Designing a minibinder against gamma-glutamylcyclotransferase

The target was gamma-glutamylcyclotransferase from Mucilaginibacter, with this sequence: MEITNRFLFVYGTLLQPGNEFADYLNKHCKFINKGKVNGRLYDIGEYPGAVINNAEALFIHGGIFMMDEPEVILNIIDDYEGIGEAYDHPQEYTRELVNILTVNGAENCWMYLYNLPVSTYRQIISGDYMLYLNNAAK

The starting minibinder was: MFTEEEIAKNQAAVYERFLEYLEKKGALSEAMKRLGIVFLKQHPQLSYEELFEKLSEKADKYIGILRASQ

Folding the sequences together gives this model.
């Protein structure tokens, strides 16, 4: 079943000011609210990976954006992230609808989830990639 | 079939060439660098020439998208 959903939950490099692709997305999306989901965030190297788990006590923090043309925007992001039949498997990320918690309740959002083993990567305990980058810069 | 060592060497060489390509086009950016990294990870068994050819083609697409949004 195809679900046409306008909401995208972003927790990684697409939140970075000055990232050219993030700037592109911000022109086509409207920020709605902060959000979080139970899971663990990892430093994959130059970008993060999220592994969700409803039983997990830790959270991944990010922002919810509403896309002006979700089918167009998601196709662009998928291709940019190397998702699709033209790419070798297993792919680094999958795209799933995930229930995201906000101060105003829950919202179903598209989210990019890390799809490869994470045992060798550093966990970002805060679940907040922007905070992590700020600390690393010092 | 390339070995892990051959794949890594090939990826490094293509990536260096790709950065020069981007610079000549005035398109060197963190977003375009990430595009290259992700693409190379997804095609470990392509030859040097095929990798650069396909990567350049993909890069031209995104250069167009990003410039059209200016």
């Amino acid at each position: 079943m195809e679900i046409t959903n306008r909401f995208l939950f972003v927790y990684g490099t697409l939140l970075q000011p000055g990232n050219e692709f993030a700037d592109y997305l911000n022109k086509h999306c409207k920020f709605i609210n902060k959000g979080k989901v139970n899971g663990r965030l990892y430093d994959i190297g130059e970008y993060p990976g999220a592994v969700i788990n409803n039983a997990e006590a830790l959270f991944i923090h990010g922002g919810i954006f509403m896309m002006d043309e979700p089918e167009v925007i998601l196709n662009i992001i998928d291709d940019y992230e190397g998702i699709g039949e033209a790419y070798d498997h297993p792919q680094e990320y999958t795209r799933e609808l995930v229930n995201i918690l906000t101060v105003n309740g829950a919202e179903n959002c598209w989210m990019y989830l890390y799809n490869l083993p994470v045992s060798t990567y550093r966990q970002i305990i805060s679940g907040d990639y922007m905070l992590y980058l700020n600390n690393a810069a010092k | 079939m390339f070995t892990e060592e051959e794949i890594a060497k090939n990826q490094a060489a293509v990536y260096e060439r790709f950065l020069e390509y981007l610079e000549k086009k005035g398109a060197l950016s963190e977003a375009m660098k990430r595009l290259g990294i992700v693409f190379l990870k997804q095609h470990p068994q392509l030859s040097y020439e095929e990798l650069f050819e396909k990567l350049s083609e993909k890069a031209d697409k995104y250069i167009g998208i990003l410039r059209a949004s200016q």

All the structures and outcomes here came from modelling, and none was checked by experiment.

The first step changed binder lysine 41 to leucine, and predicted affinity decreased. From the binder's second helix, Lys41 had made a hydrogen bond to target Tyr47 and a salt bridge with target Glu92. Leucine can make neither, which may be why the variant could not be placed reliably on the target. The starting design remained the parent, the best design so far and the basis for the next change.

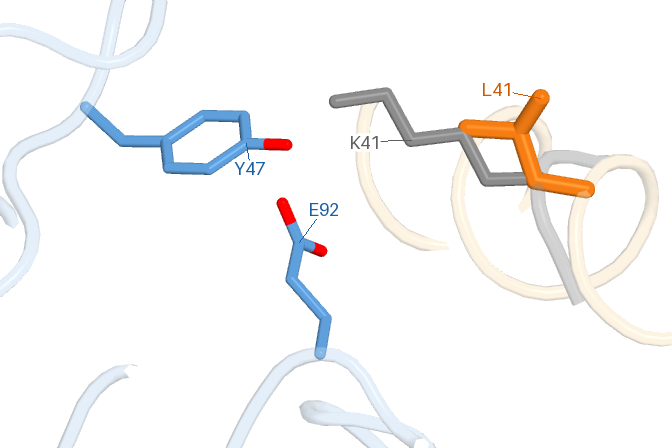
Lysine 41 to leucine, with the old side chain in gray, the new one in orange, and target Tyr47 and Glu92 in blue. Dashes in these pictures mark polar contacts in a single prediction; the discussion ignores those that don't recur across predictions.

Changing isoleucine 37 to methionine left predicted affinity about the same. On the second helix, Ile37 had only grazed target Tyr47, whereas the longer methionine rested against target Glu46. Binder His43 also gained a hydrogen bond to target Asp88. These added contacts brought no clear benefit, and the parent was kept.

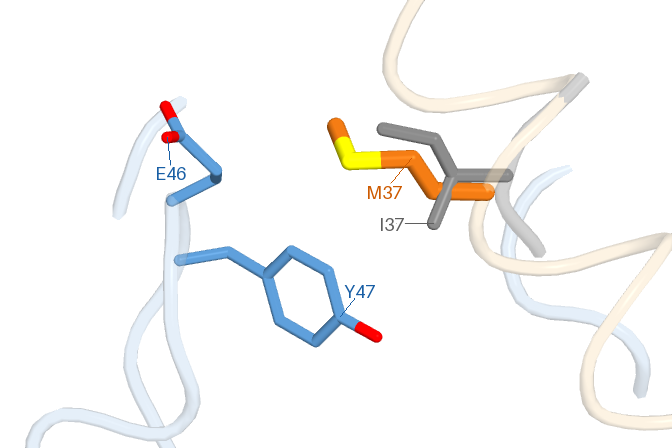
Isoleucine 37 to methionine, beside target Glu46 and Tyr47.

The next step combined leucine 35 to phenylalanine with isoleucine 65 to lysine, and the calculation disfavored it. Leu35, on the second helix, had lain against target Tyr80, and Ile65, on the third, against target Tyr24. The variant had no dependable binding position and was dropped. Putting a charge into a nonpolar contact could have been costly, but this step did not separate the two changes.

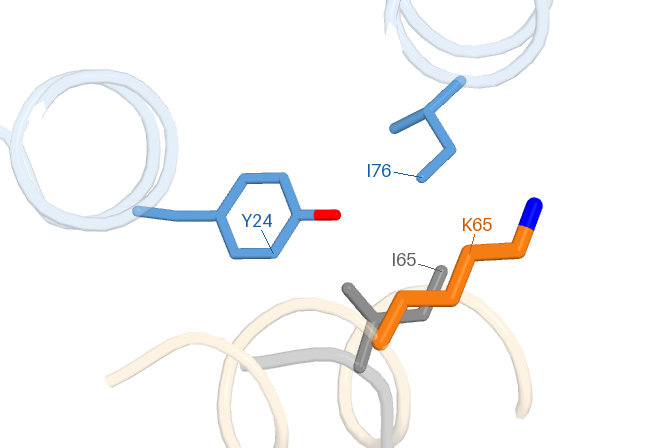
Isoleucine 65 to lysine, with the variant overlaid on the parent's pose, near target Tyr24 and Ile76.

Glutamate 30 to proline made little difference to predicted affinity and was not retained. Glu30 had no persistent contact with the target, and proline only brushed target Asn19 and Glu20, while binder Val38 lost its contact with target Glu81. Position 30 lay at the start of the second helix, where proline is generally easier to accommodate than in later turns.

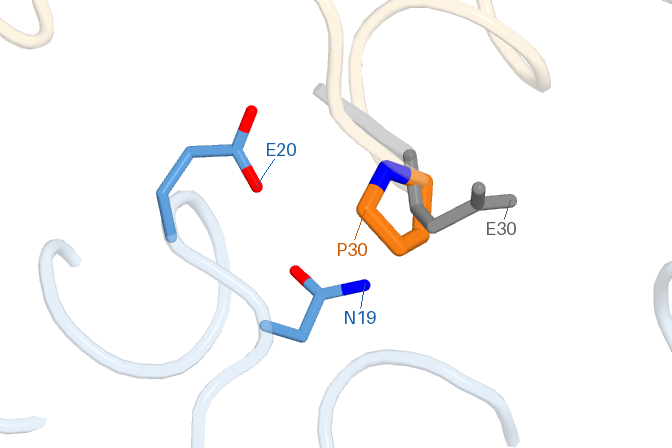
Glutamate 30 to proline, next to target Asn19 and Glu20.

When leucine 35 to phenylalanine was paired with valine 38 to leucine, predicted affinity increased. Both sat on the second helix. Phe35 kept the contact with target Tyr80, while Leu38 stayed against target Glu81 and also reached Tyr93. Elsewhere, binder Arg34 settled against target Thr13 and binder His43 gained packing and a hydrogen bond with target Asp88, although binder Lys58 and Tyr62 gave up hydrogen bonds to the target backbone. The larger nonpolar side chains probably filled the interface better. Neither could be credited alone, and both entered the new parent.

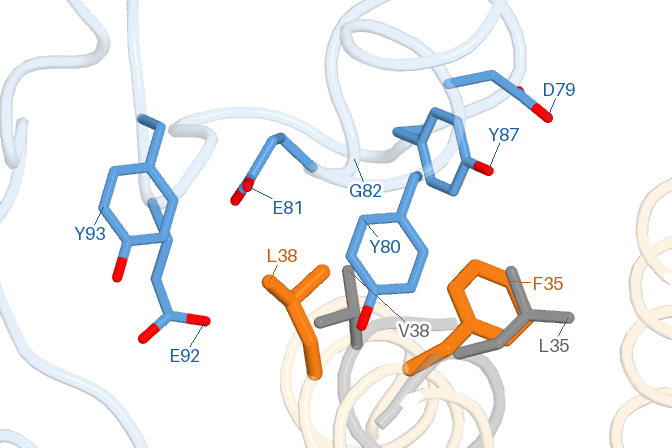
Valine 38 to leucine and leucine 35 to phenylalanine, among target residues including Tyr80, Glu81, Tyr87 and Tyr93.

Glutamine 42 to arginine, together with serine 69 to aspartate, was strongly disfavored. On the second helix, Gln42 had fitted against target Gly82 and hydrogen-bonded to its backbone. Near the end of the third, Ser69 had touched target Tyr24 and made a backbone hydrogen bond to Lys27. Arginine may have been too bulky so close to the target backbone, but without a trustworthy model of the complex the cause stayed open. The parent stood.

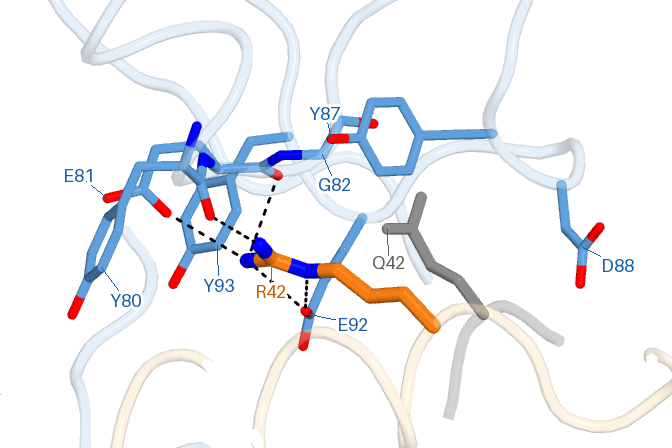
Glutamine 42 to arginine, with target residues including Gly82, Tyr87 and Glu92.

Predicted affinity decreased on changing phenylalanine 35 to isoleucine. Isoleucine still met target Tyr80 and added Phe21, but binder Leu38 lost target Tyr93, and binder Ala31 lost its backbone hydrogen bond to target Tyr80. New hydrogen bonds from binder Arg34 and Lys58 to the target backbone apparently did not compensate. The flat ring may have seated the helix better than a branched side chain, and Phe35 stayed.

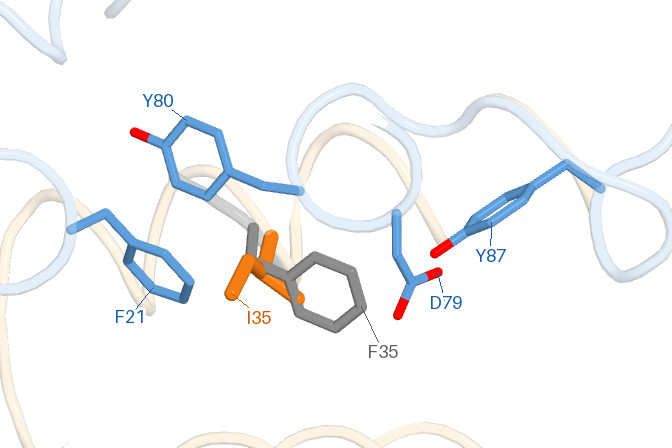
Phenylalanine 35 to isoleucine, near target Phe21, Asp79, Tyr80 and Tyr87.

Leucine 38 to glycine with lysine 61 to serine produced a large decrease in predicted affinity. Glycine removed the side chain that had covered target Glu81 and Tyr93, and it also tends to destabilize helices. Serine, on the third helix, could not replace the salt bridge from Lys61 to target Asp79. Either loss might explain why no convincing complex emerged, and both changes were discarded.

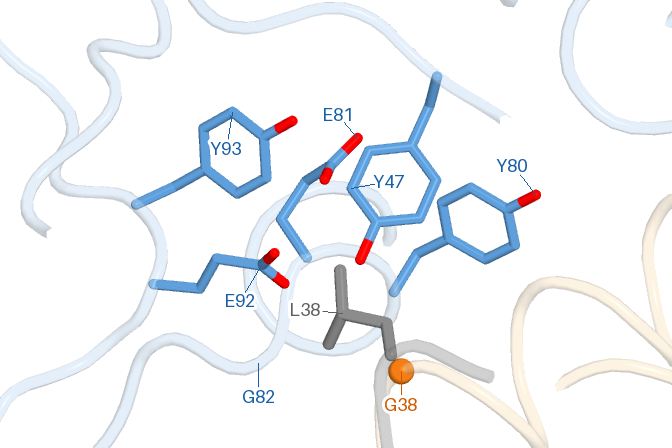
Leucine 38 to glycine, with target residues including Tyr47, Glu81 and Tyr93.

The step that changed arginine 34 to glutamine and leucine 38 to lysine was disfavored. From the second helix, Arg34 had hydrogen-bonded to target Thr13, lain against Tyr47 and Tyr80, and formed a salt bridge with Glu81. Glutamine touched Thr13 and hydrogen-bonded to target Asn19 instead. Lys38 took over the pairing with Glu81, but binder Lys41 lost its bonds to target Tyr47 and Glu92 as nearby hydrogen bonds rearranged. Relocating the positive charge seemed a poor substitute for the parent's arrangement, which was kept.

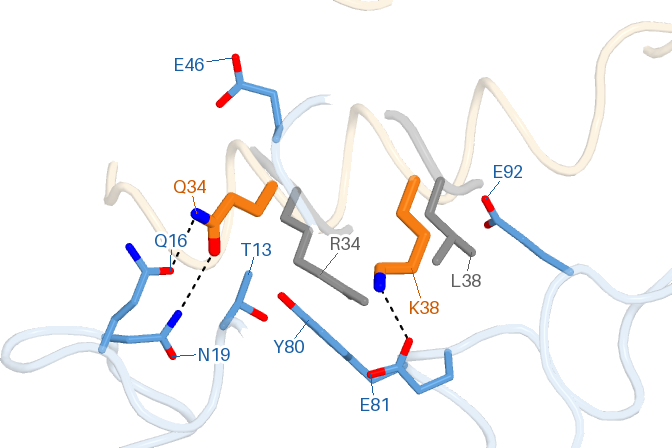
Arginine 34 to glutamine and leucine 38 to lysine, with target residues including Thr13, Asn19, Tyr80 and Glu81.

With leucine 38 to valine and glutamate 53 to threonine, predicted affinity decreased sharply. No reliable bound arrangement was found, and the pair was set aside. The shorter valine probably gave up the reach to target Tyr93, though the starting design had docked with valine there. Glu53 had no lasting target contact, so any cost from threonine may have come through weakening the third helix. The contacts alone did not explain so large a drop.

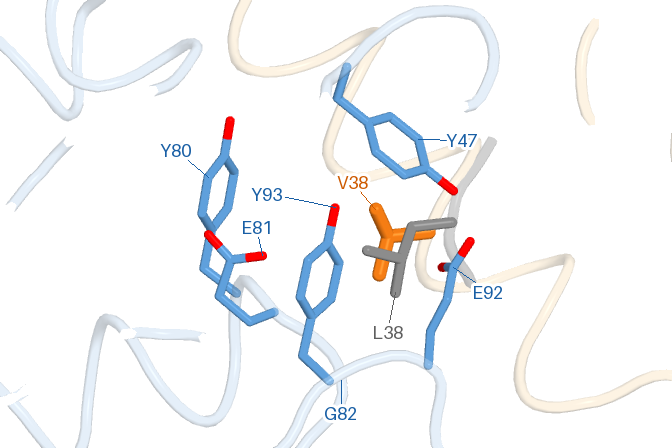
Leucine 38 to valine, facing target residues including Glu81, Glu92 and Tyr93.

Tyrosine 62 to leucine was strongly favored by the calculation. On the third helix, Tyr62 had pressed against target Phe21, Asp79 and Tyr80, hydrogen-bonding to Asp79 and the Tyr80 backbone. Leucine kept only the packing with Phe21 and Asp79. Around it, however, binder Met32 reached target Phe21, binder Leu38 reached target Tyr47, and binder Arg34 bonded to the Tyr80 backbone, while binder Ala31 lost its hydrogen bond to Tyr80. A smaller side chain plausibly let the neighboring helix settle more snugly. This variant became the parent.

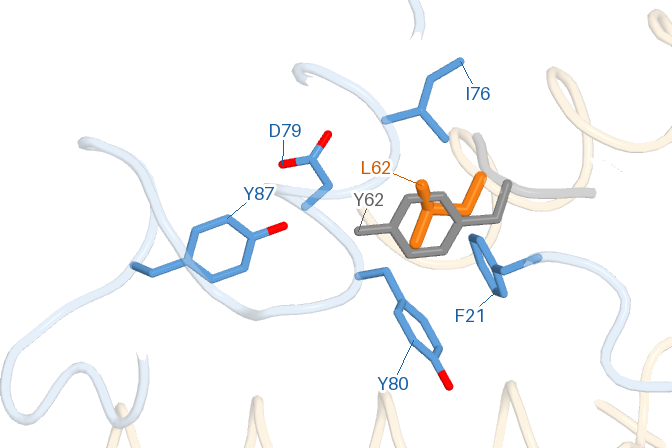
Tyrosine 62 to leucine, among target Phe21, Ile76, Asp79, Tyr80 and Tyr87.

Changing isoleucine 37 to leucine decreased predicted affinity. Ile37 had made glancing contact with target Glu46 and Tyr47, and leucine skimmed only Glu46. Far away, binder Gln70 lost a backbone hydrogen bond to target Lys27. These small differences offered no clear explanation, and isoleucine was retained.

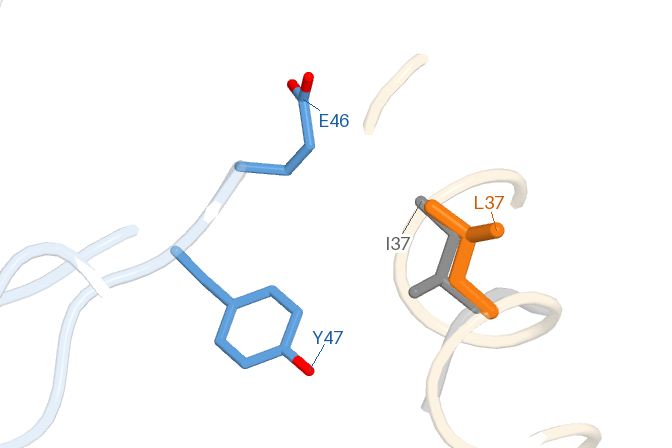
Isoleucine 37 to leucine, beside target Glu46 and Tyr47.

Next came arginine 34 to leucine with isoleucine 65 to alanine, which the calculation heavily disfavored. Leucine could not reproduce the arginine's hydrogen bond to target Thr13 or its salt bridge with Glu81. Alanine removed most of a side chain that, in this parent, leaned on target Ile76. The combined losses probably left the binder without a well-defined position, and neither change was kept.

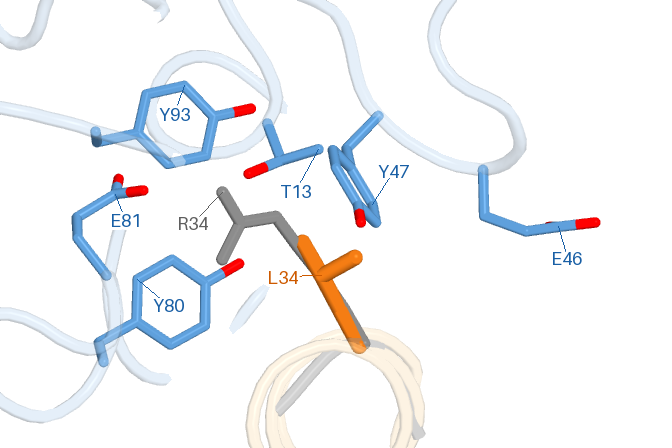
Arginine 34 to leucine, superimposed on the parent's pose, with target residues including Thr13, Tyr47, Tyr80 and Glu81.

Lysine 58 to arginine and serine 69 to aspartate together increased predicted affinity. Both lay on the third helix. Arg58 preserved the salt bridge with target Asp79 and rested on Ala86 in place of Tyr87. Asp69 kept the serine's contacts and added a salt bridge with target Lys27 and a hydrogen bond to His28, packing against both. An acid seemed well suited to that basic patch, despite some contacts lost at binder Arg34 and Leu38. Both changes passed into the parent, and the result suggested that Arg42 had been the difficulty in the earlier pairing with Asp69.

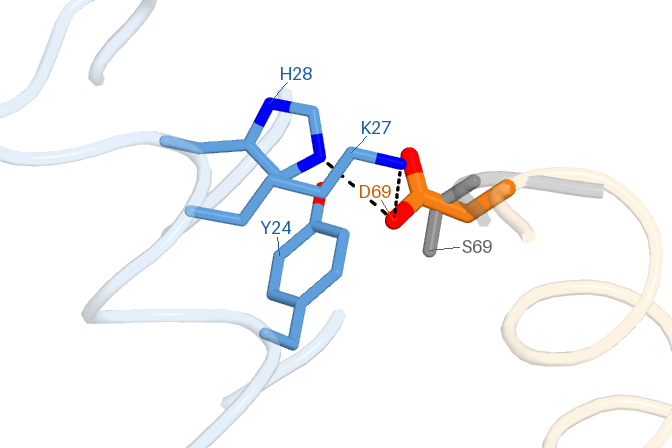
Serine 69 to aspartate, with target Tyr24, Lys27 and His28.

Aspartate 69 to leucine brought a steep decrease in predicted affinity. Leucine still lay against target Tyr24 but lost every interaction with Lys27 and His28. Because this change came alone, it was good evidence that the position benefited from polar pairing that a nonpolar side chain of similar size could not supply. Asp69 stayed.

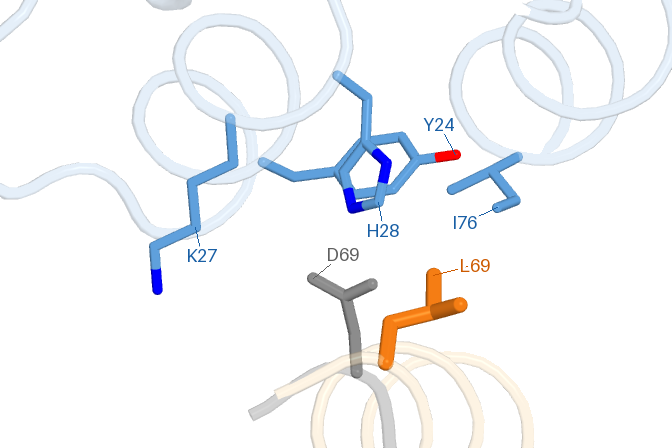
Aspartate 69 to leucine, near target Tyr24, Lys27 and His28.

The combination of arginine 58 to tryptophan and leucine 62 to lysine was strongly disfavored. Tryptophan put a bulky neutral ring where a salt bridge to target Asp79 had been, and lysine brought a charge to the position facing target Phe21. Both were plausible liabilities, but the modelled complex was too uncertain to distinguish them, and the parent was unchanged.

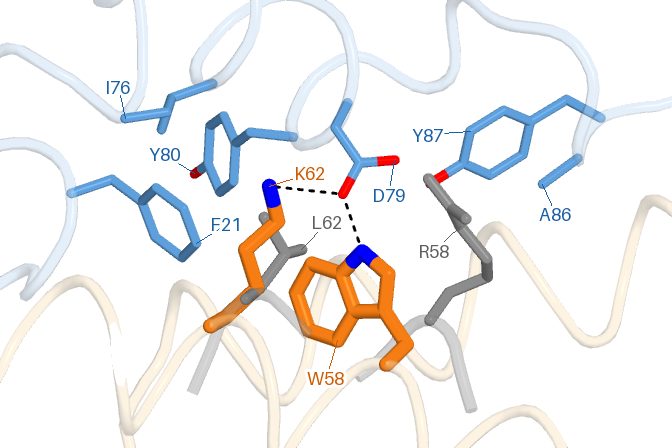
Leucine 62 to lysine and arginine 58 to tryptophan, with target residues including Phe21, Asp79 and Ala86.

After lysine 61 to isoleucine, predicted affinity was essentially unchanged. The salt bridge with target Asp79 gave way to a faint contact, while target Tyr80 gained a backbone hydrogen bond from binder Arg34 and lost its packing with binder Ala31. Binder Arg58 still paired with Asp79, perhaps making the lysine dispensable. The change was not carried forward.

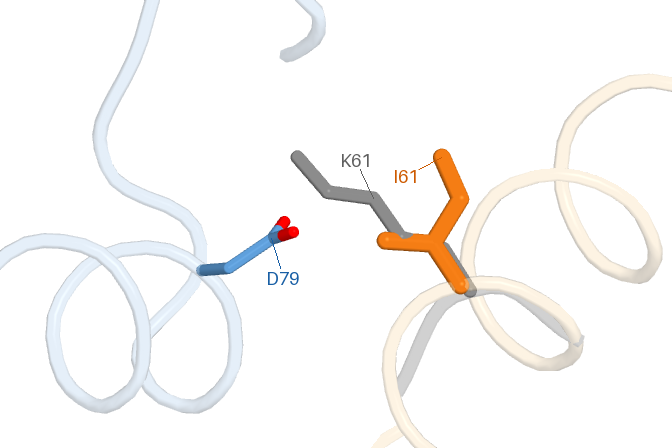
Lysine 61 to isoleucine, opposite target Asp79.

Changing leucine 38 to valine and aspartate 69 to serine, both returns to the starting residues, decreased predicted affinity. Val38 touched target Tyr47 in place of Glu81 and Tyr93, and binder Phe35 lost target Tyr87. Ser69 kept target Tyr24 and the backbone hydrogen bond to Lys27, but lost the salt bridge and the contact with His28. Either site could have contributed, and the parent was retained.

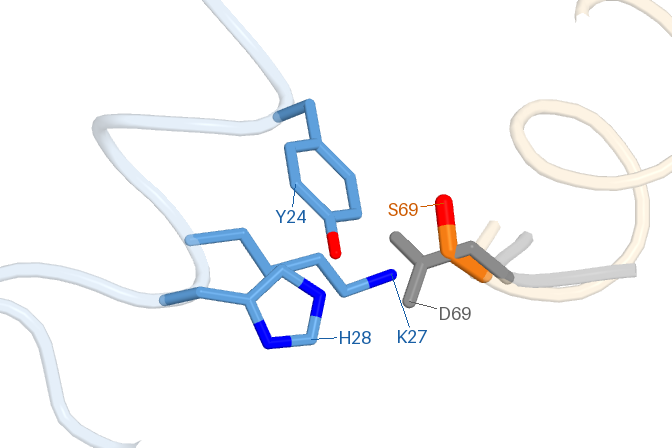
Aspartate 69 to serine, beside target Tyr24, Lys27 and His28.

Leucine 62 to glycine with leucine 66 to tyrosine was disfavored by a wide margin. These leucines, a turn apart on the third helix, had shared target Phe21, with Leu66 also meeting target Glu20 and Tyr24. Glycine probably left a gap and loosened the helix, while tyrosine may have crowded its site. The variant could not be docked with confidence and was dropped.

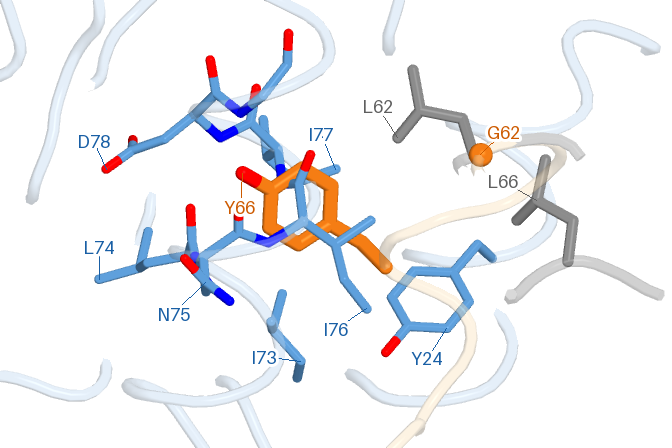
Leucine 66 to tyrosine and leucine 62 to glycine, overlaid on the parent's pose, with target residues including Tyr24, Ile76 and Asp79.

The best design overall carried leucine 35 to phenylalanine, valine 38 to leucine, lysine 58 to arginine, tyrosine 62 to leucine and serine 69 to aspartate. The calculation strongly favored it over the starting design and modelled its interface with confidence.

Its sequence was: MFTEEEIAKNQAAVYERFLEYLEKKGALSEAMKRFGILFLKQHPQLSYEELFEKLSERADKLIGILRADQ

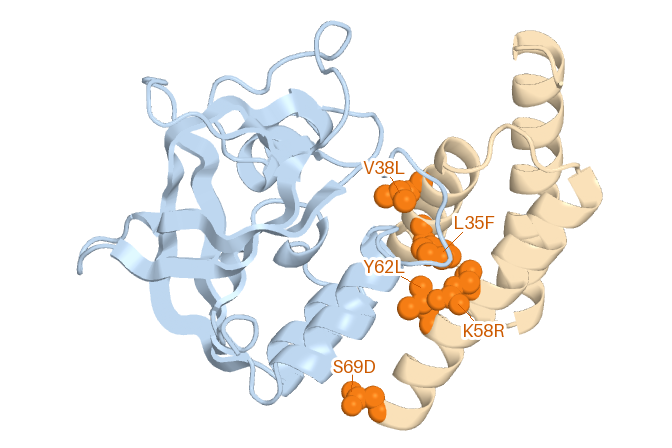
The whole final complex, with the target in pale blue, the binder in pale orange, and the side chains that differ from the start as orange spheres.

For this target, the predictions favored an interface carried by the binder's second and third helices, with nonpolar packing flanked by matched charges. On the second helix, that meant phenylalanine at 35 against target Tyr80 and Tyr87, leucine at 38 reaching target Tyr93, and positive side chains at 34 and 41 for target Glu81 and Glu92. On the third, it meant leucine in preference to tyrosine at 62 beside target Phe21, and aspartate at 69 for target Lys27 and His28. Glutamine at binder position 42, a positive residue at 58 facing target Asp79, and aliphatic residues at 65 and 66 also appeared useful, though these were tested only in paired changes.

Binder positions 30 and 61 tolerated the replacements tried singly, and 37 accepted methionine although leucine was disfavored. The predictions argued against replacing the paired charges at 34, 41 or 69 with leucine, and against combinations that put glycine or lysine into the nonpolar contacts. They also gave no automatic reward for extra hydrogen bonds: the most strongly favored change gave up those of a tyrosine for a smaller side chain that seemed to fit the target better.